Target, a MarR family transcriptional regulator from Pyrodictiaceae: MFFKTKTWRNLPLEYLILEELERRGGRARDSELYEAISGQTSATFAELLKALMKLEMQGLVEVIVVKEDVREVRLARQTR

Starting antibody Fv, with heavy and light chains each numbered sequentially: VH: EVQLVESGGGLVQPGGSLRLSCAASGFTLGNSKIHWVRQAPGKGLEWVGLILDILRVTIYDPKFQDRATISADNSKNTAYLQMNSLRAEDTAVYYCARWKGLKFDYWGQGTLVTVSS VL: DIQMTQSPSSLSASVGDRVTITCRASRDVKKYLNWYQQKPGKAPKVLIYYANKLHEGVPSRFSGSGSGTDYTLTISSLQPEDFATYYCLQHESVPLTFGQGTKVEIK

Predicted complex (target, then binder):
């Protein structure tokens, strides 16, 4: 299913996460991502975490546990 | 090396349709934001839209949304731009470009579409 | 949509001159502004991204500055290979929009 939209505000959570990571130079804490995109979505923090796991399974990000309940998220490198 | 090659341009009648291809090598196209940008002869650059295929996201400039479709075929590592209801003002060189790290880092050479009776 | 207005539309300068090109956005683009160079018959290439970051391999005579609505590309000492058309691009919001271009001609 493709999302056709005229605005960023109707985009999937995964897309918003990727955009925010790119704008931050490729890495951010999960709490920083949530805070940055909360004005664009009604998603909960739990939904953010699920989206991060999906992005990691797709090979688009790496999720690194820094300590209990704290994660750093990084854009994945593309393989040549 | 990263490379993008557009194809499918040519002469089309007003009201006609055309499908442009953007073949990528050196990276997985479906994991990248691929944009289409056009340039009328002697004029500036104009953004058409983008695809991020792995997330099934397409975004268009509203002026093209009713008659443009951007798609991808991962088995061919290729993106496509379908344009319908073509007019003279759609005459342009059409580029595909990869968006990464807050910039268009690679562009194709472009393919010329001419809309004329 | 964010409108981008470049000035001047064209200019002529001598080798060694300092050249400045400006780009004004119709609203704040929060430094999500890039500069591209295009030579005749070629695709554009990026020079500067995020207002002031130099893309890898771009000569250091190119620099960018600005914030808010006003941005500048500077070529500190113009070289013969710098004759081209230059475009700014805002990517703060969709649709992405380019300035109309500035043609730089070498005297």
């Amino acid at each position: 299913m493709f999302f056709k939209t005229k605005t960023w505000r109707n985009l999937p959570l995964e897309y918003l996460i990727l955009e925010e990571l790119e704008r931050r130079g490729g890495r951010a804490r999960d709490s920083e991502l949530y805070e940055a995109i909360s004005g664009q979505t009604s998603a909960t923090f739990a939904e953010l975490l699920k989206a991060l796991m999906k992005l990691e399974m797709q090979g688009l990000v790496e999720v690194i546990v820094v300590k209990e309940d704290v994660r750093e998220v990084r854009l994945a490198r593309q393989t040549r | 090396e990263v490379q993008l090659v557009e194809s499918g341009g040519g002469l089309v009648q007003p009201g006609g349709s055309l499908r442009l291809s953007c073949a990528a090598s050196g990276f997985t196209l479906g994991n990248s934001k691929i944009h289409w940008v056009r340039q009328a002869p002697g004029k500036g650059l104009e953004w058409v839209g983008l695809i991020l295929d792995i997330l099934r996201v397409t975004i268009y400039d509203p002026k093209f949304q009713d008659r443009a479709t951007i798609s991808a075929d991962n088995s061919k590592n290729t993106a496509y731009l379908q344009m319908n209801s073509l007019r003279a003002e759609d005459t342009a060189v059409y580029y595909c470009a990869r968006w990464k790290g807050l910039k268009f880092d690679y562009w194709g050479q472009g393919t010329l579409v001419t809309v004329s009776s | 949509d964010i409108q981008m207005t470049q000035s001047p539309s064209s200019l002529s300068a001598s080798v060694g001159d300092r050249v400045t090109i400006t780009c004004r956005a119709s609203r704040d683009v929060k430094k999500y502004l890039n500069w591209y160079q295009q030579k005749p018959g070629k695709a554009p290439k990026v020079l500067i991204y995020y207002a002031n970051k130099l893309h890898e391999g771009v000569p250091s005579r190119f620099s960018g500055s600005g914030s808010g609505t006003d941005y500048t590309l500077t070529i500190s000492s113009l070289q013969p290979e710098d004759f081209a058309t230059y475009y700014c691009l805002q990517h703060e919001s969709v649709p992405l929009t380019f300035g109309q271009g500035t043609k730089v001609e070498i005297k």

The site was a largely helical surface with flanking loops. Heavy CDR-H2 covered target Y15 and nearby W8, P12 and L60, while heavy K33, CDR-H3 and the light chain met target E19, E22 and R23. All structures and outcomes here were computed, and none was measured in a lab.

## Candidate 1

Heavy N31->V/K33->Y/L52->W/I54->Q left the predicted hold on the target far looser than the starting baseline's. No reliable pose emerged. Heavy K33 had formed salt bridges with target E19 and E22, which tyrosine cannot do, and heavy L52 and I54 had given nonpolar cover to target Y15 and L60. Any of these changes could have mattered.

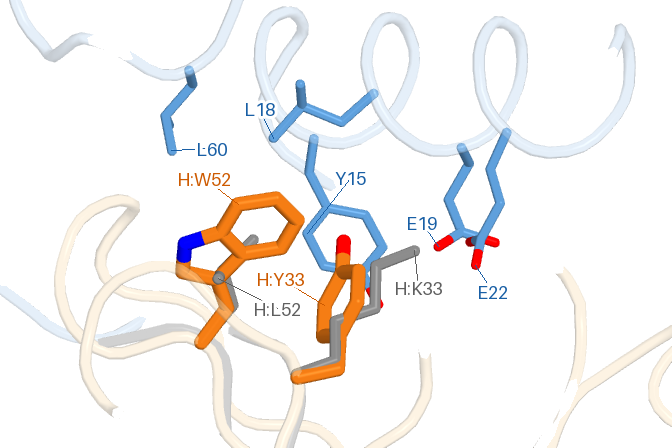
Heavy K33->Y/L52->W laid onto the earlier pose near target Y15, E19 and E22, with old side chains gray, new ones orange and target residues blue. Throughout, dashed lines are the polar contacts of just the one model drawn; the text follows the consensus of the predictions, so the two can differ.

## Candidate 2

For heavy R56->H with light Y32->I, the predicted verdict was a badly impaired binder. Heavy R56 had rested against target M1 and F2, and light Y32 against target R23. Both replacements were shorter and may have fallen out of reach, but the model could not place the antibody with confidence.

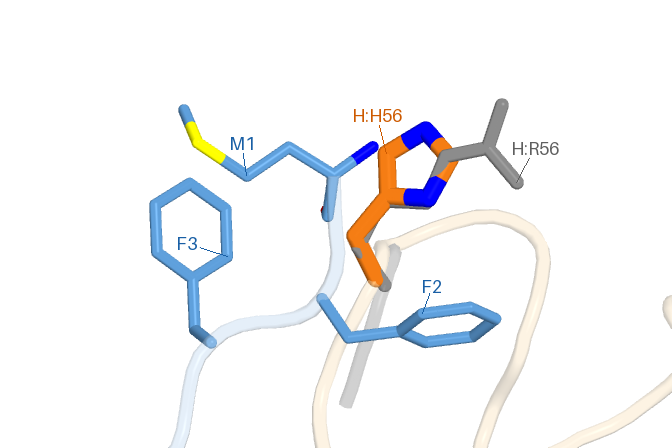
Heavy R56->H beside target M1, F2 and F3.

## Candidate 3

Predicted binding after heavy V57->F with light V94->A was much weaker. Heavy V57 had nestled against target P12 and Y15, where a ring may have been too bulky, while alanine offered target W8 less surface than light V94 had. The pose was too uncertain to check either idea.

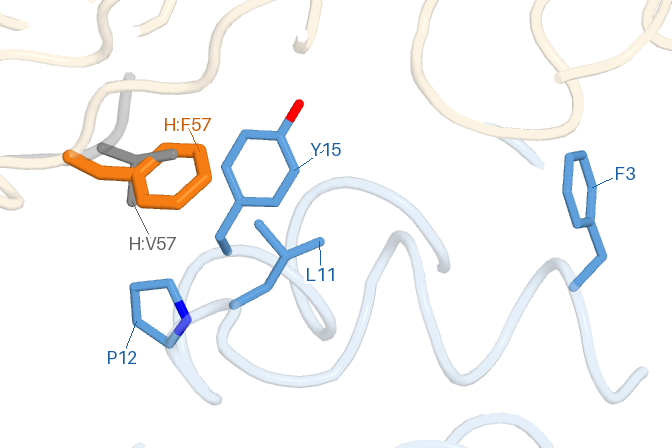
Heavy V57->F beside target P12 and Y15.

## Candidate 4

Heavy L55->W/R56->Y greatly loosened the modelled hold. Heavy L55 had sat among target E14, Y15 and L60, with R56 beside the target's N-terminus. Two rigid rings may have crowded this part of CDR-H2, though no dependable pose showed it.

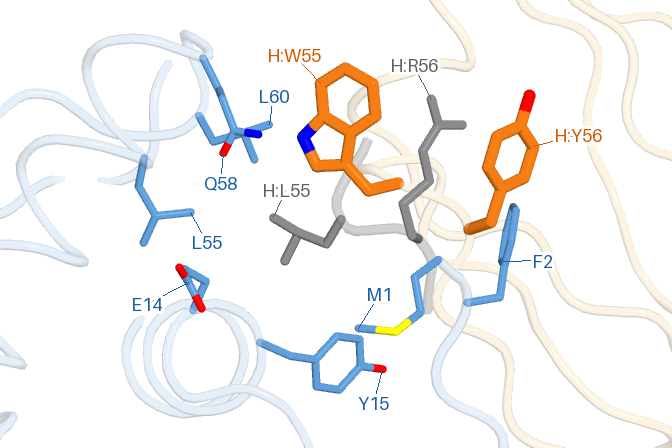
Heavy L55->W/R56->Y laid onto the earlier pose near target F2, E14, Y15 and L60.

## Candidate 5

Heavy T58->L/G101->R was predicted to be a far poorer binder, with no settled pose. Both original residues had hydrogen-bonded through their backbones, heavy T58 to target F3 and heavy G101 to target E22. Such bonds can survive a new side chain, so the contacts did not explain the drop.

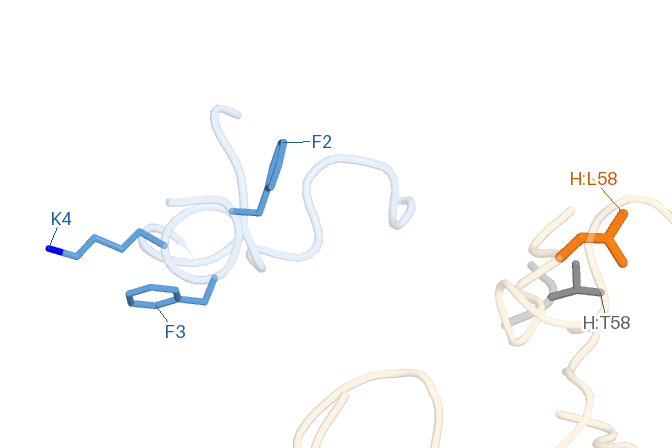
Heavy T58->L beside target F2, F3 and K4.

## Candidate 6

After heavy D53->M/R98->T, computed binding was much weaker and the placement uncertain. Heavy D53 had only grazed target F2, and heavy R98 target Q78. Losing the two charges may have disturbed the antibody's own loops rather than any direct contact.

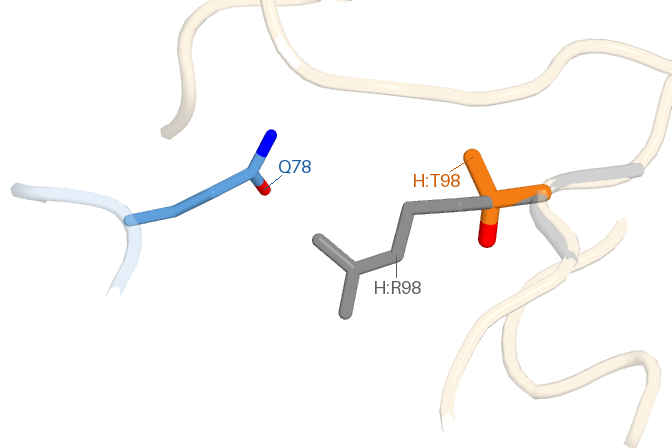
Heavy R98->T laid onto the earlier pose near target Q78.

## Candidate 7

Heavy L52->T/I54->V/L55->G/R56->T made the predicted hold far looser. These CDR-H2 residues had covered target F2, Y15, Q58 and L60, among others. Shrinking all four plausibly removed too much buried surface, and no credible pose remained.

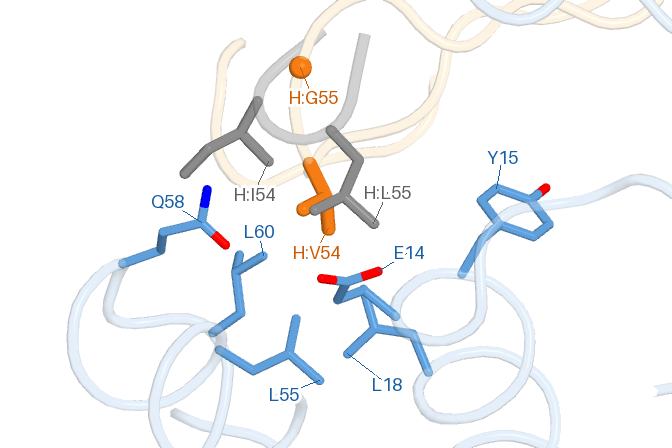
Heavy I54->V/L55->G laid onto the earlier pose near target Y15, Q58 and L60.

## Candidate 8

The computed verdict on heavy F27->W/I59->R was a severely impaired binder, with its position unresolved. Heavy F27 had merely brushed target Q78, but heavy I59 had lain against target W8, L11 and Y15. A charge in that hydrophobic cluster was the likelier problem, though it was not tested alone.

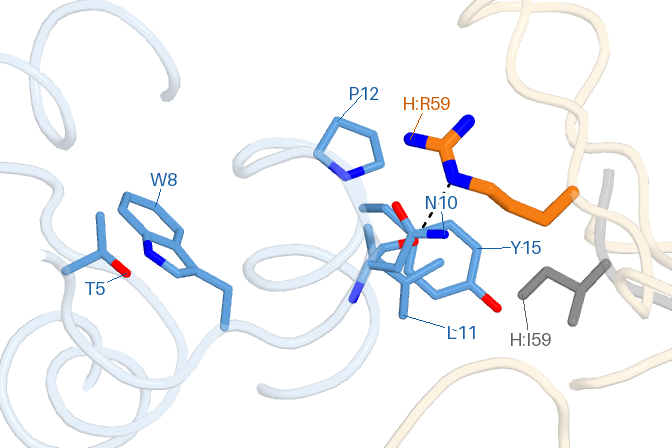
Heavy I59->R beside target W8, L11 and Y15.

## Candidate 9

Binding after light Y32->H was predicted to be much weaker. The tyrosine had lain against target R23, whereas the smaller histidine hardly reached it, and the backbone hydrogen bond from light H91 to that arginine disappeared. The larger ring probably held R23 in position for CDR-L3.

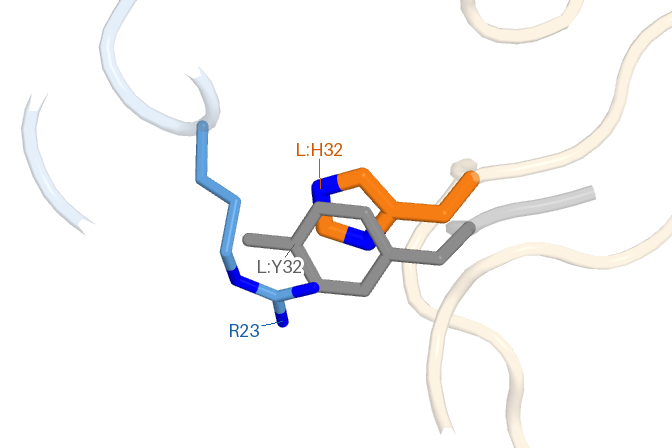
Light Y32->H beside target R23.

## Candidate 10

Heavy D53->E/L55->D left the modelled hold far looser, without a trustworthy pose. Heavy D53 had had little target contact. Replacing heavy L55, however, would have put a carboxylate near target E14 and nonpolar L60, where repulsion and the cost of burying a charge could both count.

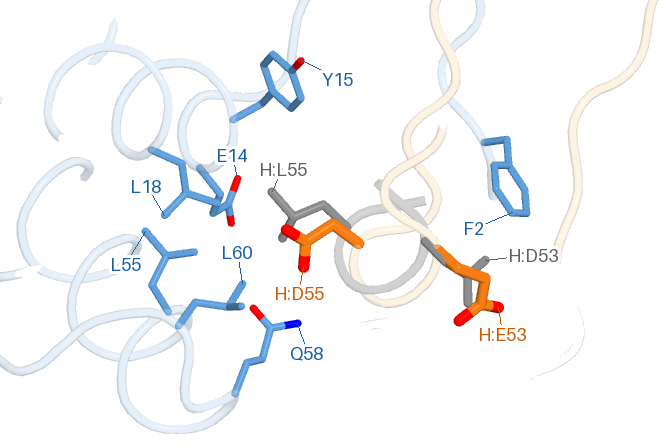
Heavy D53->E/L55->D laid onto the earlier pose near target F2, E14 and L60.

## Candidate 11

Heavy G101->N was predicted to be an improved binder and became the baseline. Asparagine kept the CDR-H3 backbone hydrogen bond to target E22, while heavy Q65 in the framework lost contact with target K6. The contacts did not account for the gain.

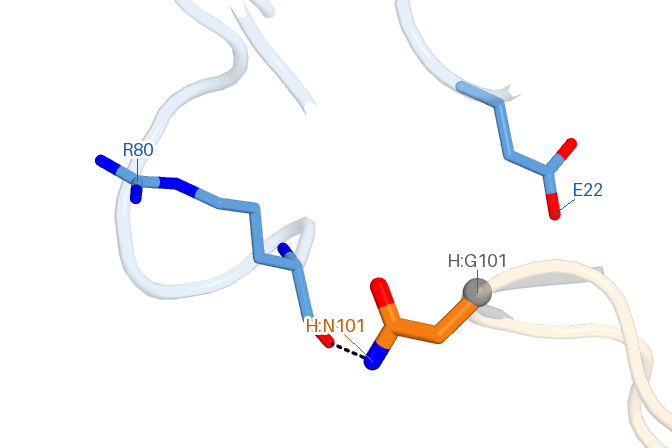
Heavy G101->N beside target E22 and R80.

## Candidate 12

Predicted binding after heavy K33->Y/L55->M was much weaker, and no firm pose was found. Methionine was a mild substitute for heavy L55 against target E14 and Y15. Suspicion therefore fell on heavy K33, whose salt bridges to target E19 and E22 tyrosine could not replace.

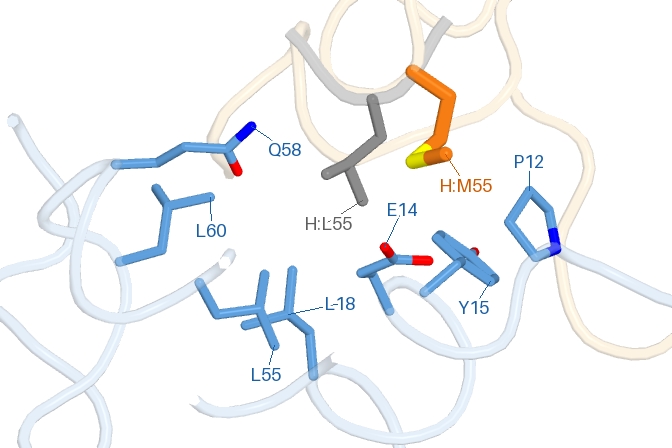
Heavy L55->M beside target E14, Y15 and L60.

## Candidate 13

Heavy S32->H with light V94->S tightened the predicted hold, and both were carried forward. Heavy S32 had no lasting target contact in the baseline, and histidine just grazed target Q78. Serine gave up the contact of light V94 with target W8. Neither shift explained the improvement.

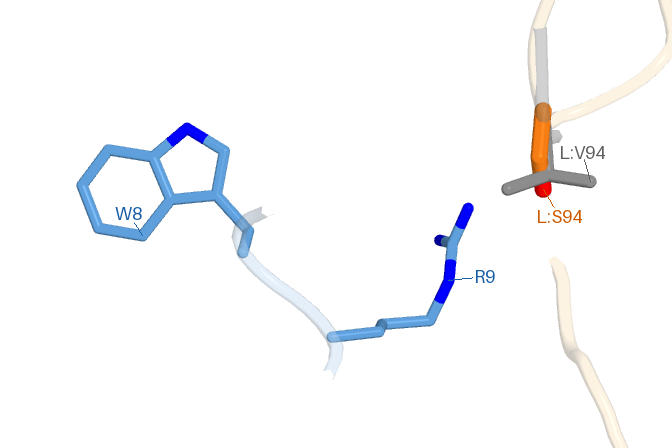
Light V94->S beside target W8 and R9.

## Candidate 14

For light Y32->E, the predicted verdict was an impaired binder. Glutamate still lay against target R23 and added a salt bridge, but the light H91 backbone bond to R23 was lost, as it had been with histidine. Positioning the arginine seemed to matter more than pairing its charge.

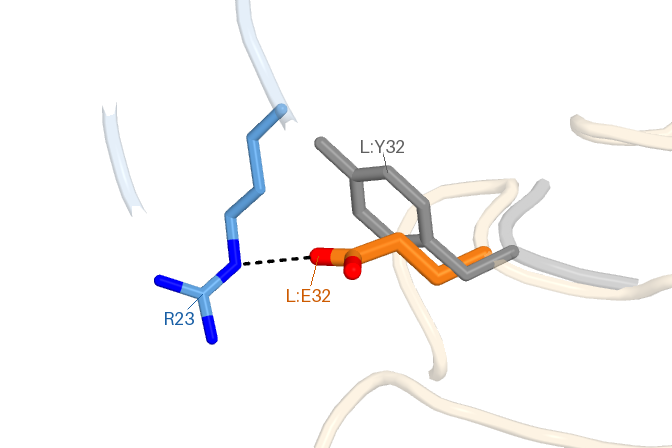
Light Y32->E beside target R23.

## Candidate 15

Computed binding after heavy K33->Y/L50->V/I59->L/L102->I was much weaker. The antibody moved to a different pose, abandoning the contacts of heavy K33, I59 and L102 around target Y15, E22 and R23. Heavy Y33 instead hydrogen-bonded to target E56, V50 met target M57, L59 met target K50, M53 and K54, and I102 met target Q58. Losing the lysine's charge may have released the original site.

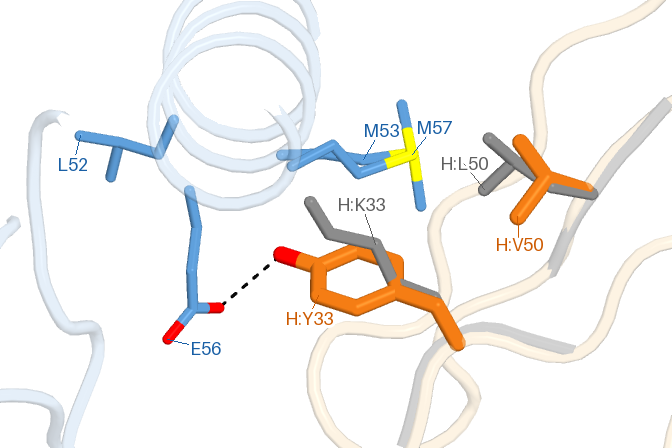
Heavy K33->Y/L50->V near target M53, E56 and M57, with the old binder laid onto the new pose.

## Candidate 16

Heavy I54->V/V57->W with light Y32->R/S94->L loosened the predicted hold greatly and gave no clear pose. Valine offered less to target Q58 and L60, tryptophan may have crowded target P12 and Y15, and light R32 would have faced a like charge in target R23. Light S94 had had no stable contact to lose.

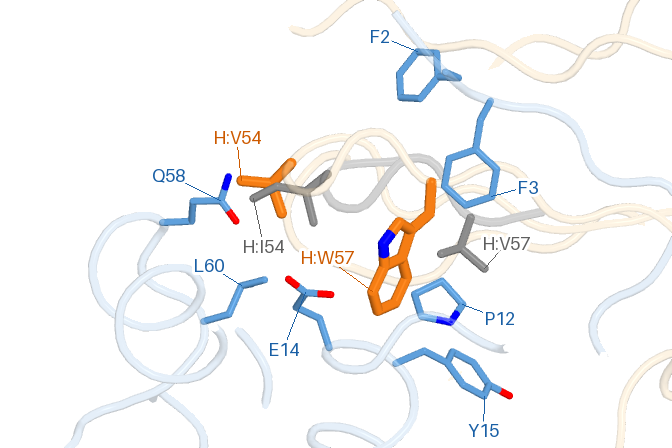
Heavy I54->V/V57->W beside target P12, Y15, Q58 and L60.

## Candidate 17

Heavy I54->Y/L102->Y with light Y32->Q/E92->W was modelled as a far poorer binder that could not be reliably placed. Heavy I54 had touched target Q58 and L60, and the other three had surrounded target R23. Rebuilding that enclosure all at once may have broken it.

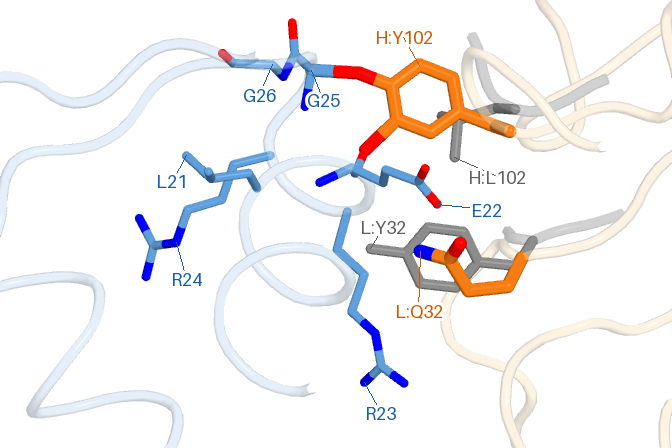
Heavy L102->Y and light Y32->Q beside target E22 and R23.

## Candidate 18

Predicted binding after heavy N31->I/R56->E with light H91->N/S94->Y was stronger, and all four were kept. Heavy I31 settled against target L60, which asparagine had only brushed. Light Y94 reached what serine could not, lying against target W8, Y15 and E19 and hydrogen-bonding to the last two. Light N91 kept the backbone bond to target R23, and heavy position 56 had no persistent contact before or after. The added packing and hydrogen bonds plausibly helped, but no change was isolated.

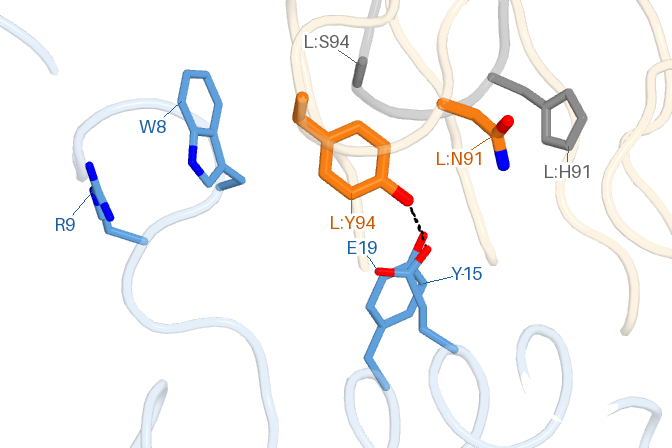
Light H91->N/S94->Y beside target W8, Y15 and E19.

## The resulting design

Candidate 18 was the best overall, with a confidently modelled interface and far stronger predicted binding than the start. It carried heavy N31->I/S32->H/R56->E/G101->N and light H91->N/V94->Y.

Final sequence: VH: EVQLVESGGGLVQPGGSLRLSCAASGFTLGIHKIHWVRQAPGKGLEWVGLILDILEVTIYDPKFQDRATISADNSKNTAYLQMNSLRAEDTAVYYCARWKNLKFDYWGQGTLVTVSS VL: DIQMTQSPSSLSASVGDRVTITCRASRDVKKYLNWYQQKPGKAPKVLIYYANKLHEGVPSRFSGSGSGTDYTLTISSLQPEDFATYYCLQNESYPLTFGQGTKVEIK

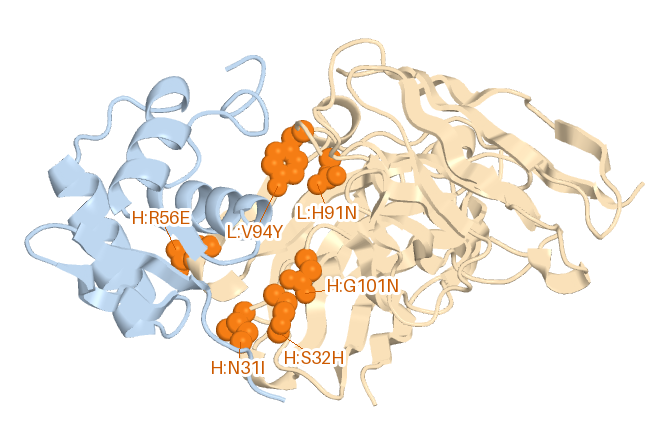
The whole final complex, with the target pale blue, the binder pale orange and side chains that differ from the start as orange spheres.

## What the target wanted

The predictions favored medium-sized aliphatic side chains at heavy 52, 55, 57 and 59 around target Y15, and at heavy 31 and 54 against target L60. They favored lysine at heavy 33, bridging target E19 and E22, with E22 also held by heavy W99 and the backbones of heavy N101 and L102. Asparagine at heavy 101 was the only gain traced to a single change.

Target R23 was best served by tyrosine at light 32, leucine at heavy 102 and backbone hydrogen bonds from light 91 and 92. Tyrosine at light 94 suited the mixed aromatic and polar surface of target W8, Y15 and E19.

The clearest thing to avoid was replacing light Y32, even with a complementary charge. The predictions also disfavored candidates that removed heavy K33, or that put bulky rings, charges or much smaller side chains into the hydrophobic face of CDR-H2, although that evidence came entirely from combined changes.